Minibinder substitutions against a YhcG N-terminal domain-containing protein

The target was a YhcG N-terminal domain-containing protein from Chromatiaceae, and the sequence used may be just one domain of it.

Target sequence: MSEPNDLNDAPDRLLGELRGMITDAREQLAQTANAALTMLYWNLGSRLHREILGEKRAEYGTQIVAAVGRQLSGWLGSAFSEENLWRMIQFAEAFSSKPRRLTRR

Starting minibinder, 82 residues: PKEEIRELFQEVVDAIREGDIDAINKTLKKMNKMVKEKGPGVIEEMKEELKKVLEEIEDEDVEEKFKSYVGGFLIMAMIRNN

The site was largely helical. It included target residues L29 to W42, with a short loop at T32 to N34, and a second region running from A79 through F91 and F95 to the loop beyond S96. The binder faced it with helices 2, 3 and 4.

All structures and binding outcomes here were computational estimates, and none was measured. Each variant was made from the working design, meaning the best design up to that point, and compared with it. Substitution positions always refer to the binder.

1. The binder carrying K to E at position 36 was predicted to underperform the working design in binding the target. Binder K36, in helix 2, had formed a hydrogen bond with target Q31, whereas the glutamate made no steady contact. Glutamate is shorter than lysine and cannot donate a hydrogen bond when charged, which probably explained the loss.

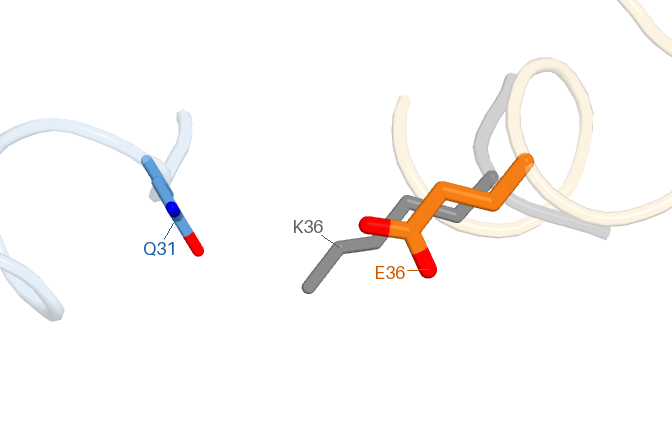
K to E at position 36 near target Q31, with the old side chain in gray, the new one in orange and target residues in blue. Only one of the repeated predictions is pictured each time, with dashes for its possible hydrogen bonds; the text counts only contacts that most of the models share.

2. Applied to this binder, N to E at position 82 was predicted to be detrimental to binding. The terminal asparagine had formed a hydrogen bond with target R87. A glutamate might have been expected to make a salt bridge there, but it only grazed the arginine. Complementary charge was apparently of little use without suitable geometry.

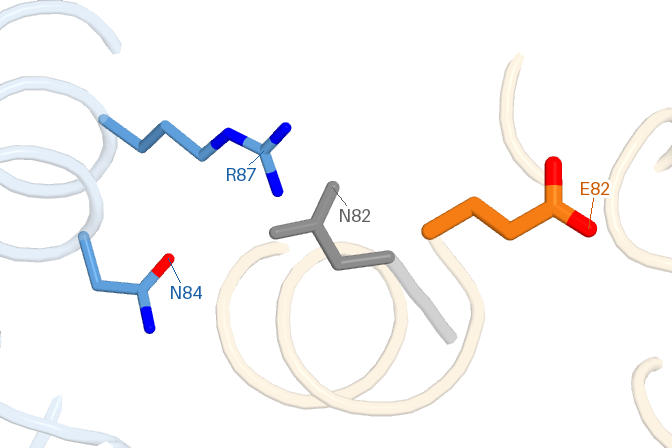
N to E at position 82, with target N84 and R87.

3. Carrying I to F at position 79, the binder formed a far weaker predicted interaction than the working design did. Binder I79, in helix 4, had nestled among target Y41, A79, N84 and M88. The variant could not be placed reliably on the target, so its contacts were unknown. A rigid aromatic ring may have been too large for this space.

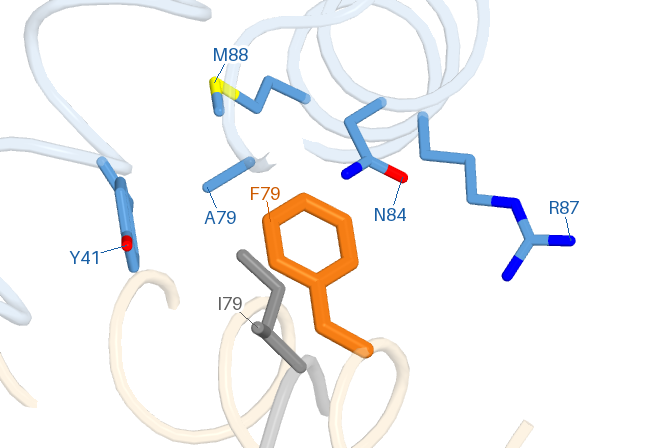
I to F at position 79, with target Y41, A79, N84, R87 and M88.

4. The model estimated that K to V at position 47, together with I to T at position 75, greatly diminished binding. Binder K47, in helix 3, had lain against target F91, and binder I75 against target Y41, W42, M88 and F91. No dependable complex emerged. A small polar threonine seemed a poor partner for that hydrophobic cluster, but the shortening at position 47 could also have contributed.

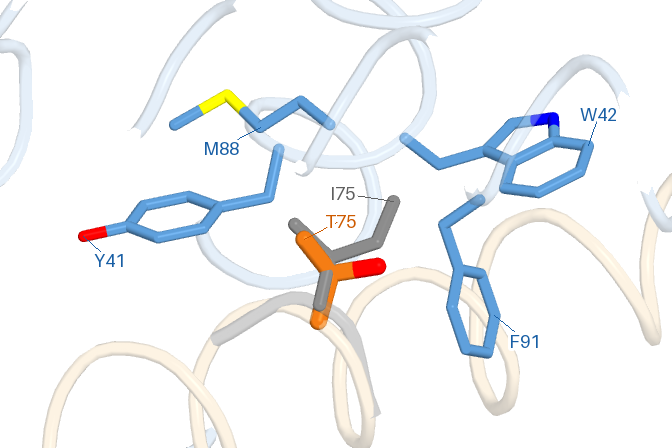
I to T at position 75, with target Y41, W42, M88 and F91.

5. The variant with M to W at position 76 and R to W at position 80 was predicted to bind far less well than the working design. Binder M76 had fitted against target A33, L37, T38 and Y41, while binder R80 had hydrogen-bonded to the backbone of target A30 and T32. The new arrangement was uncertain. The bulky rings may have caused crowding or cost those bonds, and the substitutions could not be judged separately.

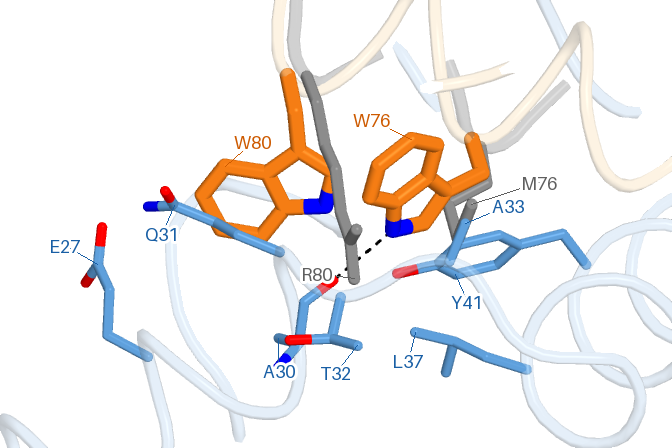
M to W at position 76 and R to W at position 80, with target A30 to A33, L37 and Y41.

6. In this binder, I to L at position 79 was predicted to be unfavorable for binding. Leucine kept the contacts with target Y41, N84 and M88 but lost the one with target A79. Leucine and isoleucine are equal in size and branch at different carbons. Taken with the phenylalanine result, this suggested that shape mattered here as well as hydrophobicity.

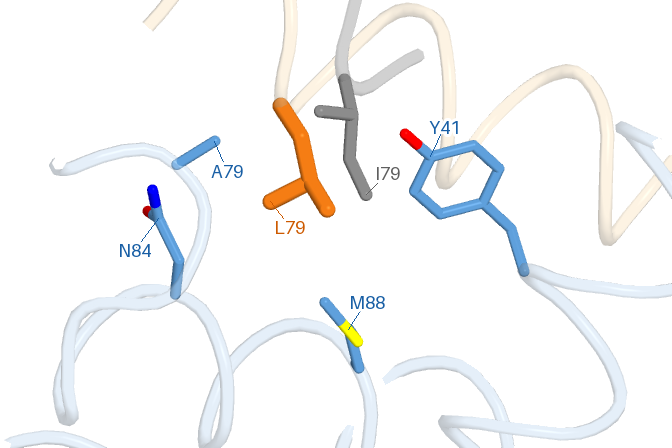
I to L at position 79, with target Y41, A79, N84 and M88.

7. With F to L at position 73, the predicted interaction was much weaker than that of the working design. Binder F73, in helix 4, had covered target A33 and T38, and the leucine variant had no well-defined placement. Small target side chains can leave a shallow surface that a broad ring covers well, and leucine may have been too small to do the same.

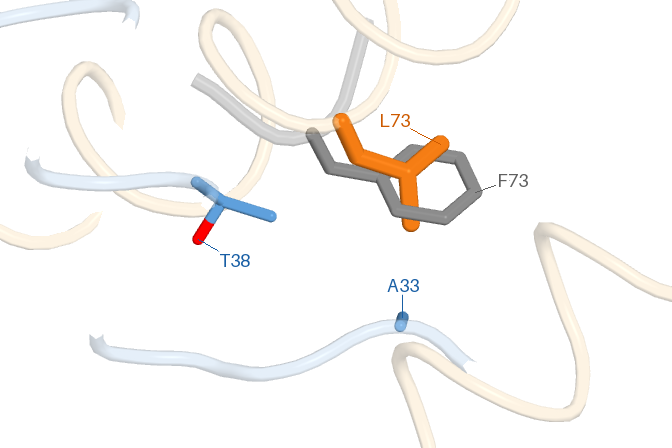
F to L at position 73, with target A33 and T38.

8. Combining F to L at position 73 with I to V at position 79 was estimated to reduce binding sharply. No trustworthy complex was obtained. Valine would have offered less surface to the pocket around target Y41 and M88. However, the leucine alone had already caused a large predicted loss, so this variant revealed little about the valine.

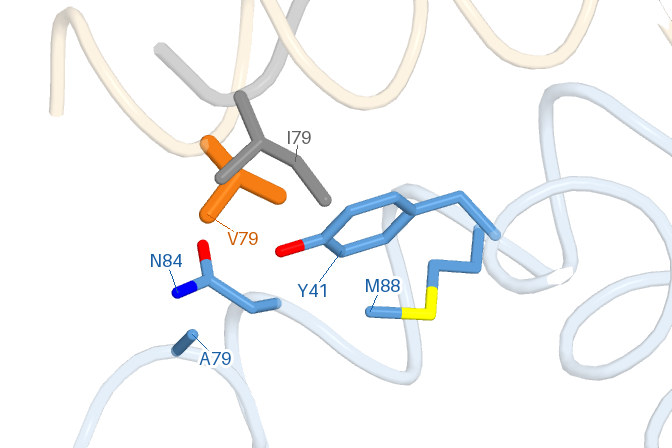
I to V at position 79, with target Y41, A79, N84 and M88.

9. The binder carrying L to V at position 28 and K to R at position 67 was predicted to fall far short of the working design. Binder L28, in helix 2, had rested on target N34, A35 and T38. Binder K67, in helix 4, had lain along target W42 and hydrogen-bonded to the backbone of target F95 and S96. The variant's placement was unresolved. Valine has less reach than leucine and suits helices less well, but this pair alone could not show which substitution was responsible.

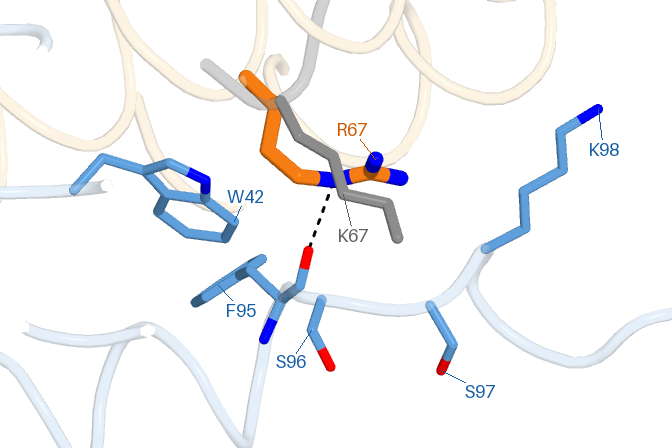
K to R at position 67, with target W42 and F95 to K98.

10. Applied alone, L to G at position 74 was predicted to be highly detrimental to binding. Binder L74 had leaned against target F91, and the variant gave no credible bound structure. Glycine removed that hydrophobic side chain and may also have loosened the middle of helix 4, which carried much of the interface.

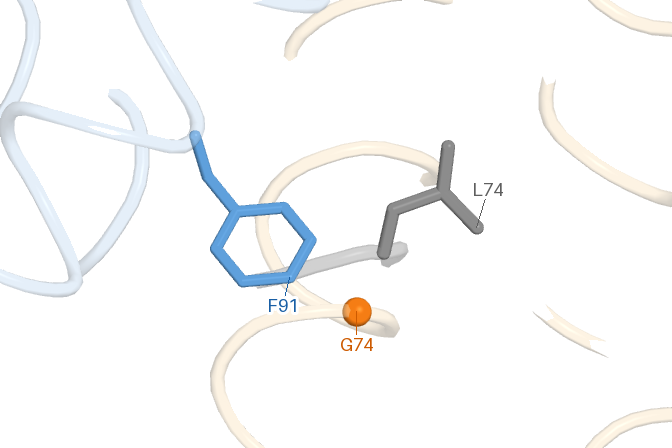
L to G at position 74, with target F91.

11. Carrying I to R at position 75 and R to K at position 80, the binder formed a far weaker predicted interaction than the working design did. Its position on the target was uncertain. Arginine at 75 would have brought a charge into the cluster around target Y41, W42 and M88. Lysine at 80 kept the positive charge but lacked the branched end that lets arginine bridge backbone carbonyls. Either could have been costly.

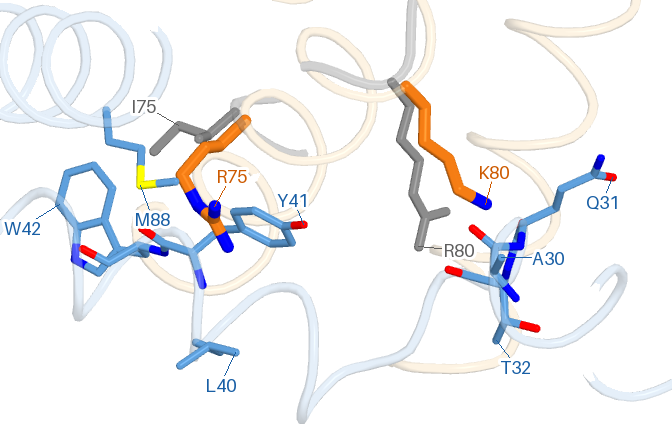
I to R at position 75 and R to K at position 80, superposed on the working design's pose, with target A30 to T32, L40 to W42 and M88.

12. The model estimated that I to V at position 75 diminished binding. Valine still met target Y41, M88 and F91 but no longer reached W42, and the hydrogen bond between binder N82 and target R87 also disappeared. Valine is only one carbon smaller, so the result suggested that this pocket needed to be fully occupied.

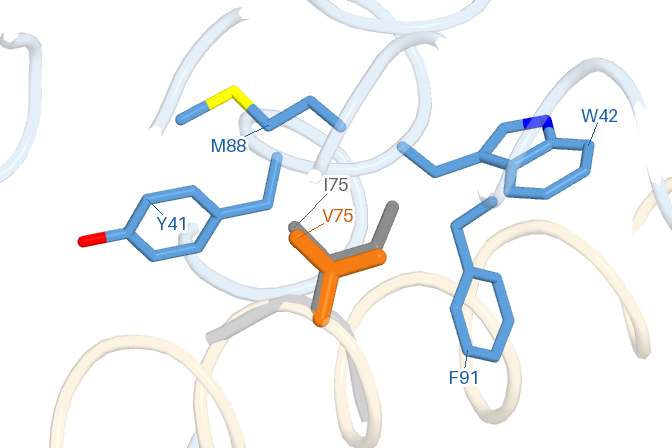
I to V at position 75, with target Y41, W42, M88 and F91.

13. The variant with L to M at both positions 28 and 74 was predicted to underperform the working design by a wide margin. The leucines had contacted separate patches, position 28 at target N34, A35 and T38 and position 74 at target F91. No reliable complex was found. Methionine is hydrophobic too, but its flexible, unbranched chain may have fitted one or both patches less snugly.

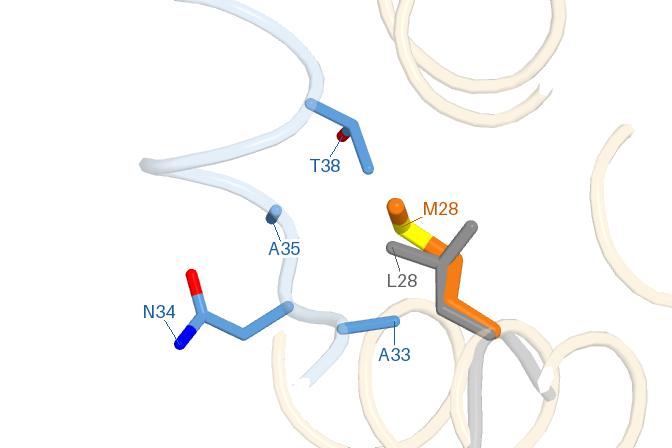
L to M at position 28, superposed on the working design's pose, with target A33 to A35 and T38.

14. In this binder, R to E at position 80 was predicted to be very damaging to binding. The hydrogen bonds to the backbone of target A30 and T32 vanished, and the glutamate merely brushed A30. Binder L28 and F73 also lost contact with target T38, as did binder N32 with target A33. Backbone carbonyls need a donor, which glutamate could not supply, and the wider losses suggested that the arginine had anchored this side of the interface.

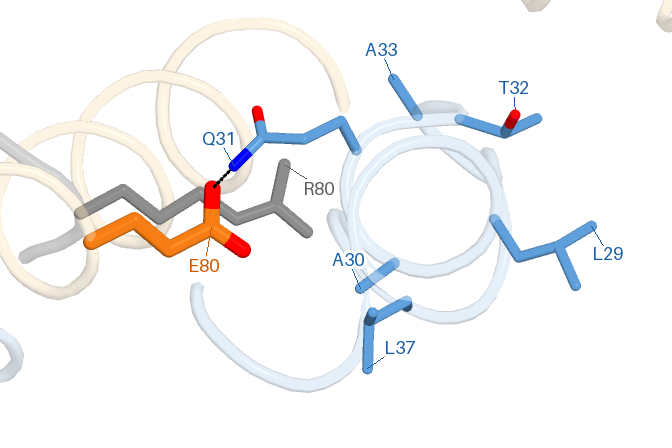
R to E at position 80, with target L29 to A33 and L37.

15. With G to L at position 71 and F to L at position 73, the predicted interaction was far weaker than the working design's. Binder G71 had sat just within reach of target W42 and F91, and the variant could not be positioned with confidence. A leucine there might have crowded those rings, but the substitution at 73 was enough by itself to account for a large loss.

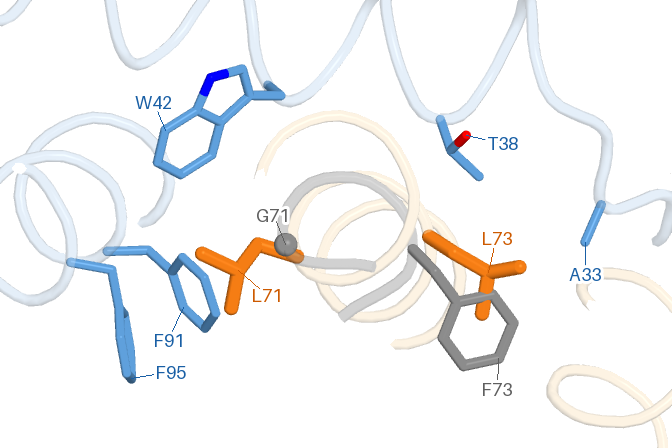
G to L at position 71 and F to L at position 73, superposed on the working design's pose, with target A33, T38, W42, F91 and F95.

16. Together, E to M at position 55 and Y to S at position 69 were estimated to diminish binding greatly. Binder E55 had made only glancing contact with target K98, whereas binder Y69 had spread over target A35 and M39. The variant yielded no convincing complex. Loss of the tyrosine ring seemed the likelier cause, although neither substitution was tested alone.

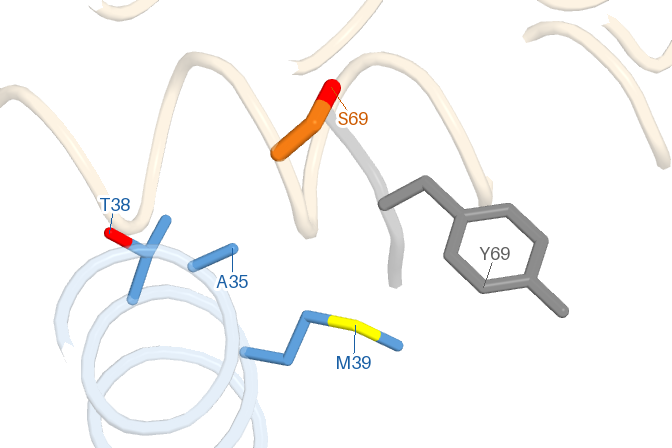
Y to S at position 69, with target A35, T38 and M39.

17. The binder carrying K to R at position 67 and S to G at position 68 was predicted to outperform the working design in binding. Arginine kept the contact with target W42 and the hydrogen bonds to the backbone of target F95 and S96, and added close contact with S96 and S97. Glycine only skimmed target T38, M39 and W42, where serine had pressed against the last two. Elsewhere, binder K47 gained contact with target F95, and binder N82 lost its bond to target R87.

The longer arginine may have fitted the target loop better, or glycine may have let the helix settle differently, but neither effect was isolated. The result did suggest that the loss in variant 9 had depended on the valine at 28 or on keeping serine at 68. Both substitutions were carried forward into the new working design.

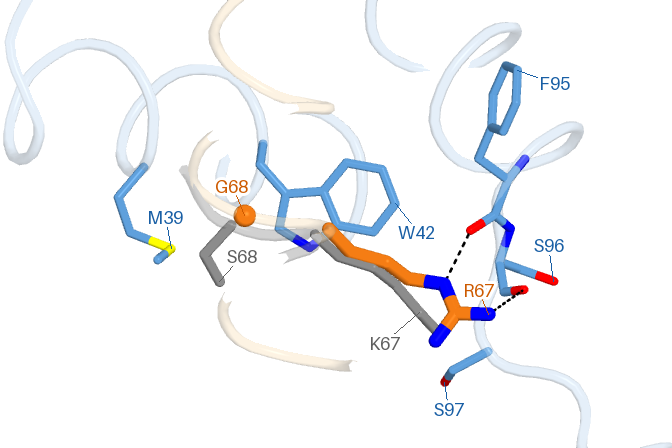
K to R at position 67 and S to G at position 68, with target M39, W42 and F95 to S97.

18. Applied to this binder, I to V at position 24 with K to P at position 47 was predicted to be strongly detrimental to binding. Binder I24 had only a marginal contact with target A35, while binder K47 had stretched across target F91 and F95. The variant's binding arrangement was unclear. Proline cannot donate a backbone hydrogen bond and may have distorted helix 3, though a contribution from the valine could not be excluded.

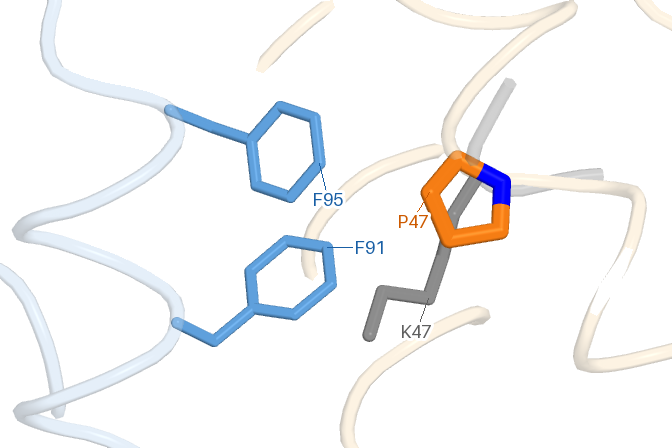
K to P at position 47, superposed on the working design's pose, with target F91 and F95.

19. Carrying L to F at position 50, the binder formed a stronger predicted interaction than the working design did. This helix 3 position contacted target F91 and F95 both before and after, so the identity of its partners did not explain the gain. The larger ring plausibly fitted more fully against the two target phenylalanines. The substitution was kept.

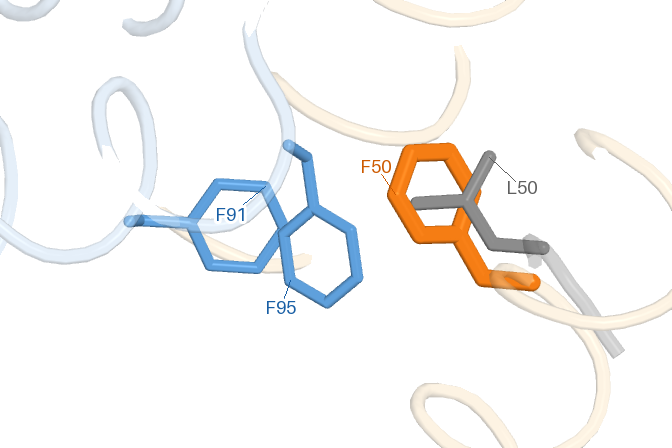
L to F at position 50, with target F91 and F95.

The best design overall was variant 19, which combined L to F at position 50, K to R at position 67 and S to G at position 68. It was predicted to bind far better than the starting design, and its interface was modelled with confidence.

Final sequence: PKEEIRELFQEVVDAIREGDIDAINKTLKKMNKMVKEKGPGVIEEMKEEFKKVLEEIEDEDVEEKFRGYVGGFLIMAMIRNN

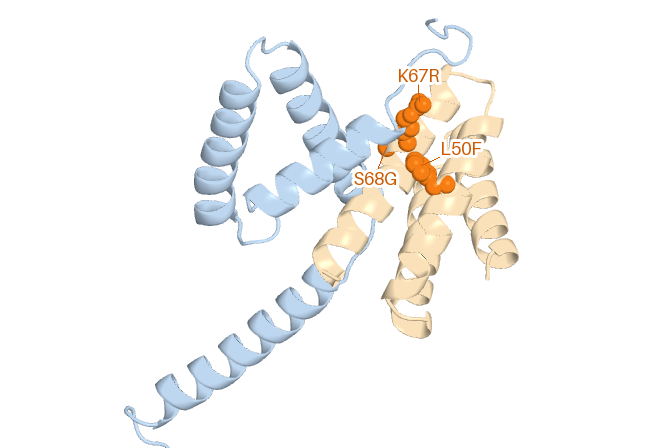
The whole final complex, with the target in pale blue, the binder in pale orange and the side chains that differ from the start as orange spheres.

The predictions favored a closely fitted hydrophobic face on binder helix 4. They preferred isoleucine at 75 against target Y41, W42, M88 and F91, isoleucine at 79 against target Y41, A79, N84 and M88, phenylalanine at 73 over target A33 and T38, and leucine at 74 against target F91. On helix 3, they preferred phenylalanine at 50 beside target F91 and F95. Binder L28, Y69 and M76 also contributed contacts, but were changed only in pairs, so their requirements were less certain.

Around that face, the predictions favored long hydrogen-bond donors reaching the target backbone: binder K36 at target Q31, binder R80 at target A30 and T32, and binder R67 at target F95 and S96, the last supported only in company with G68. They disfavored glutamate at 36, 80 and 82, smaller side chains at 73, 74 and 75, and a larger or differently branched one at 79.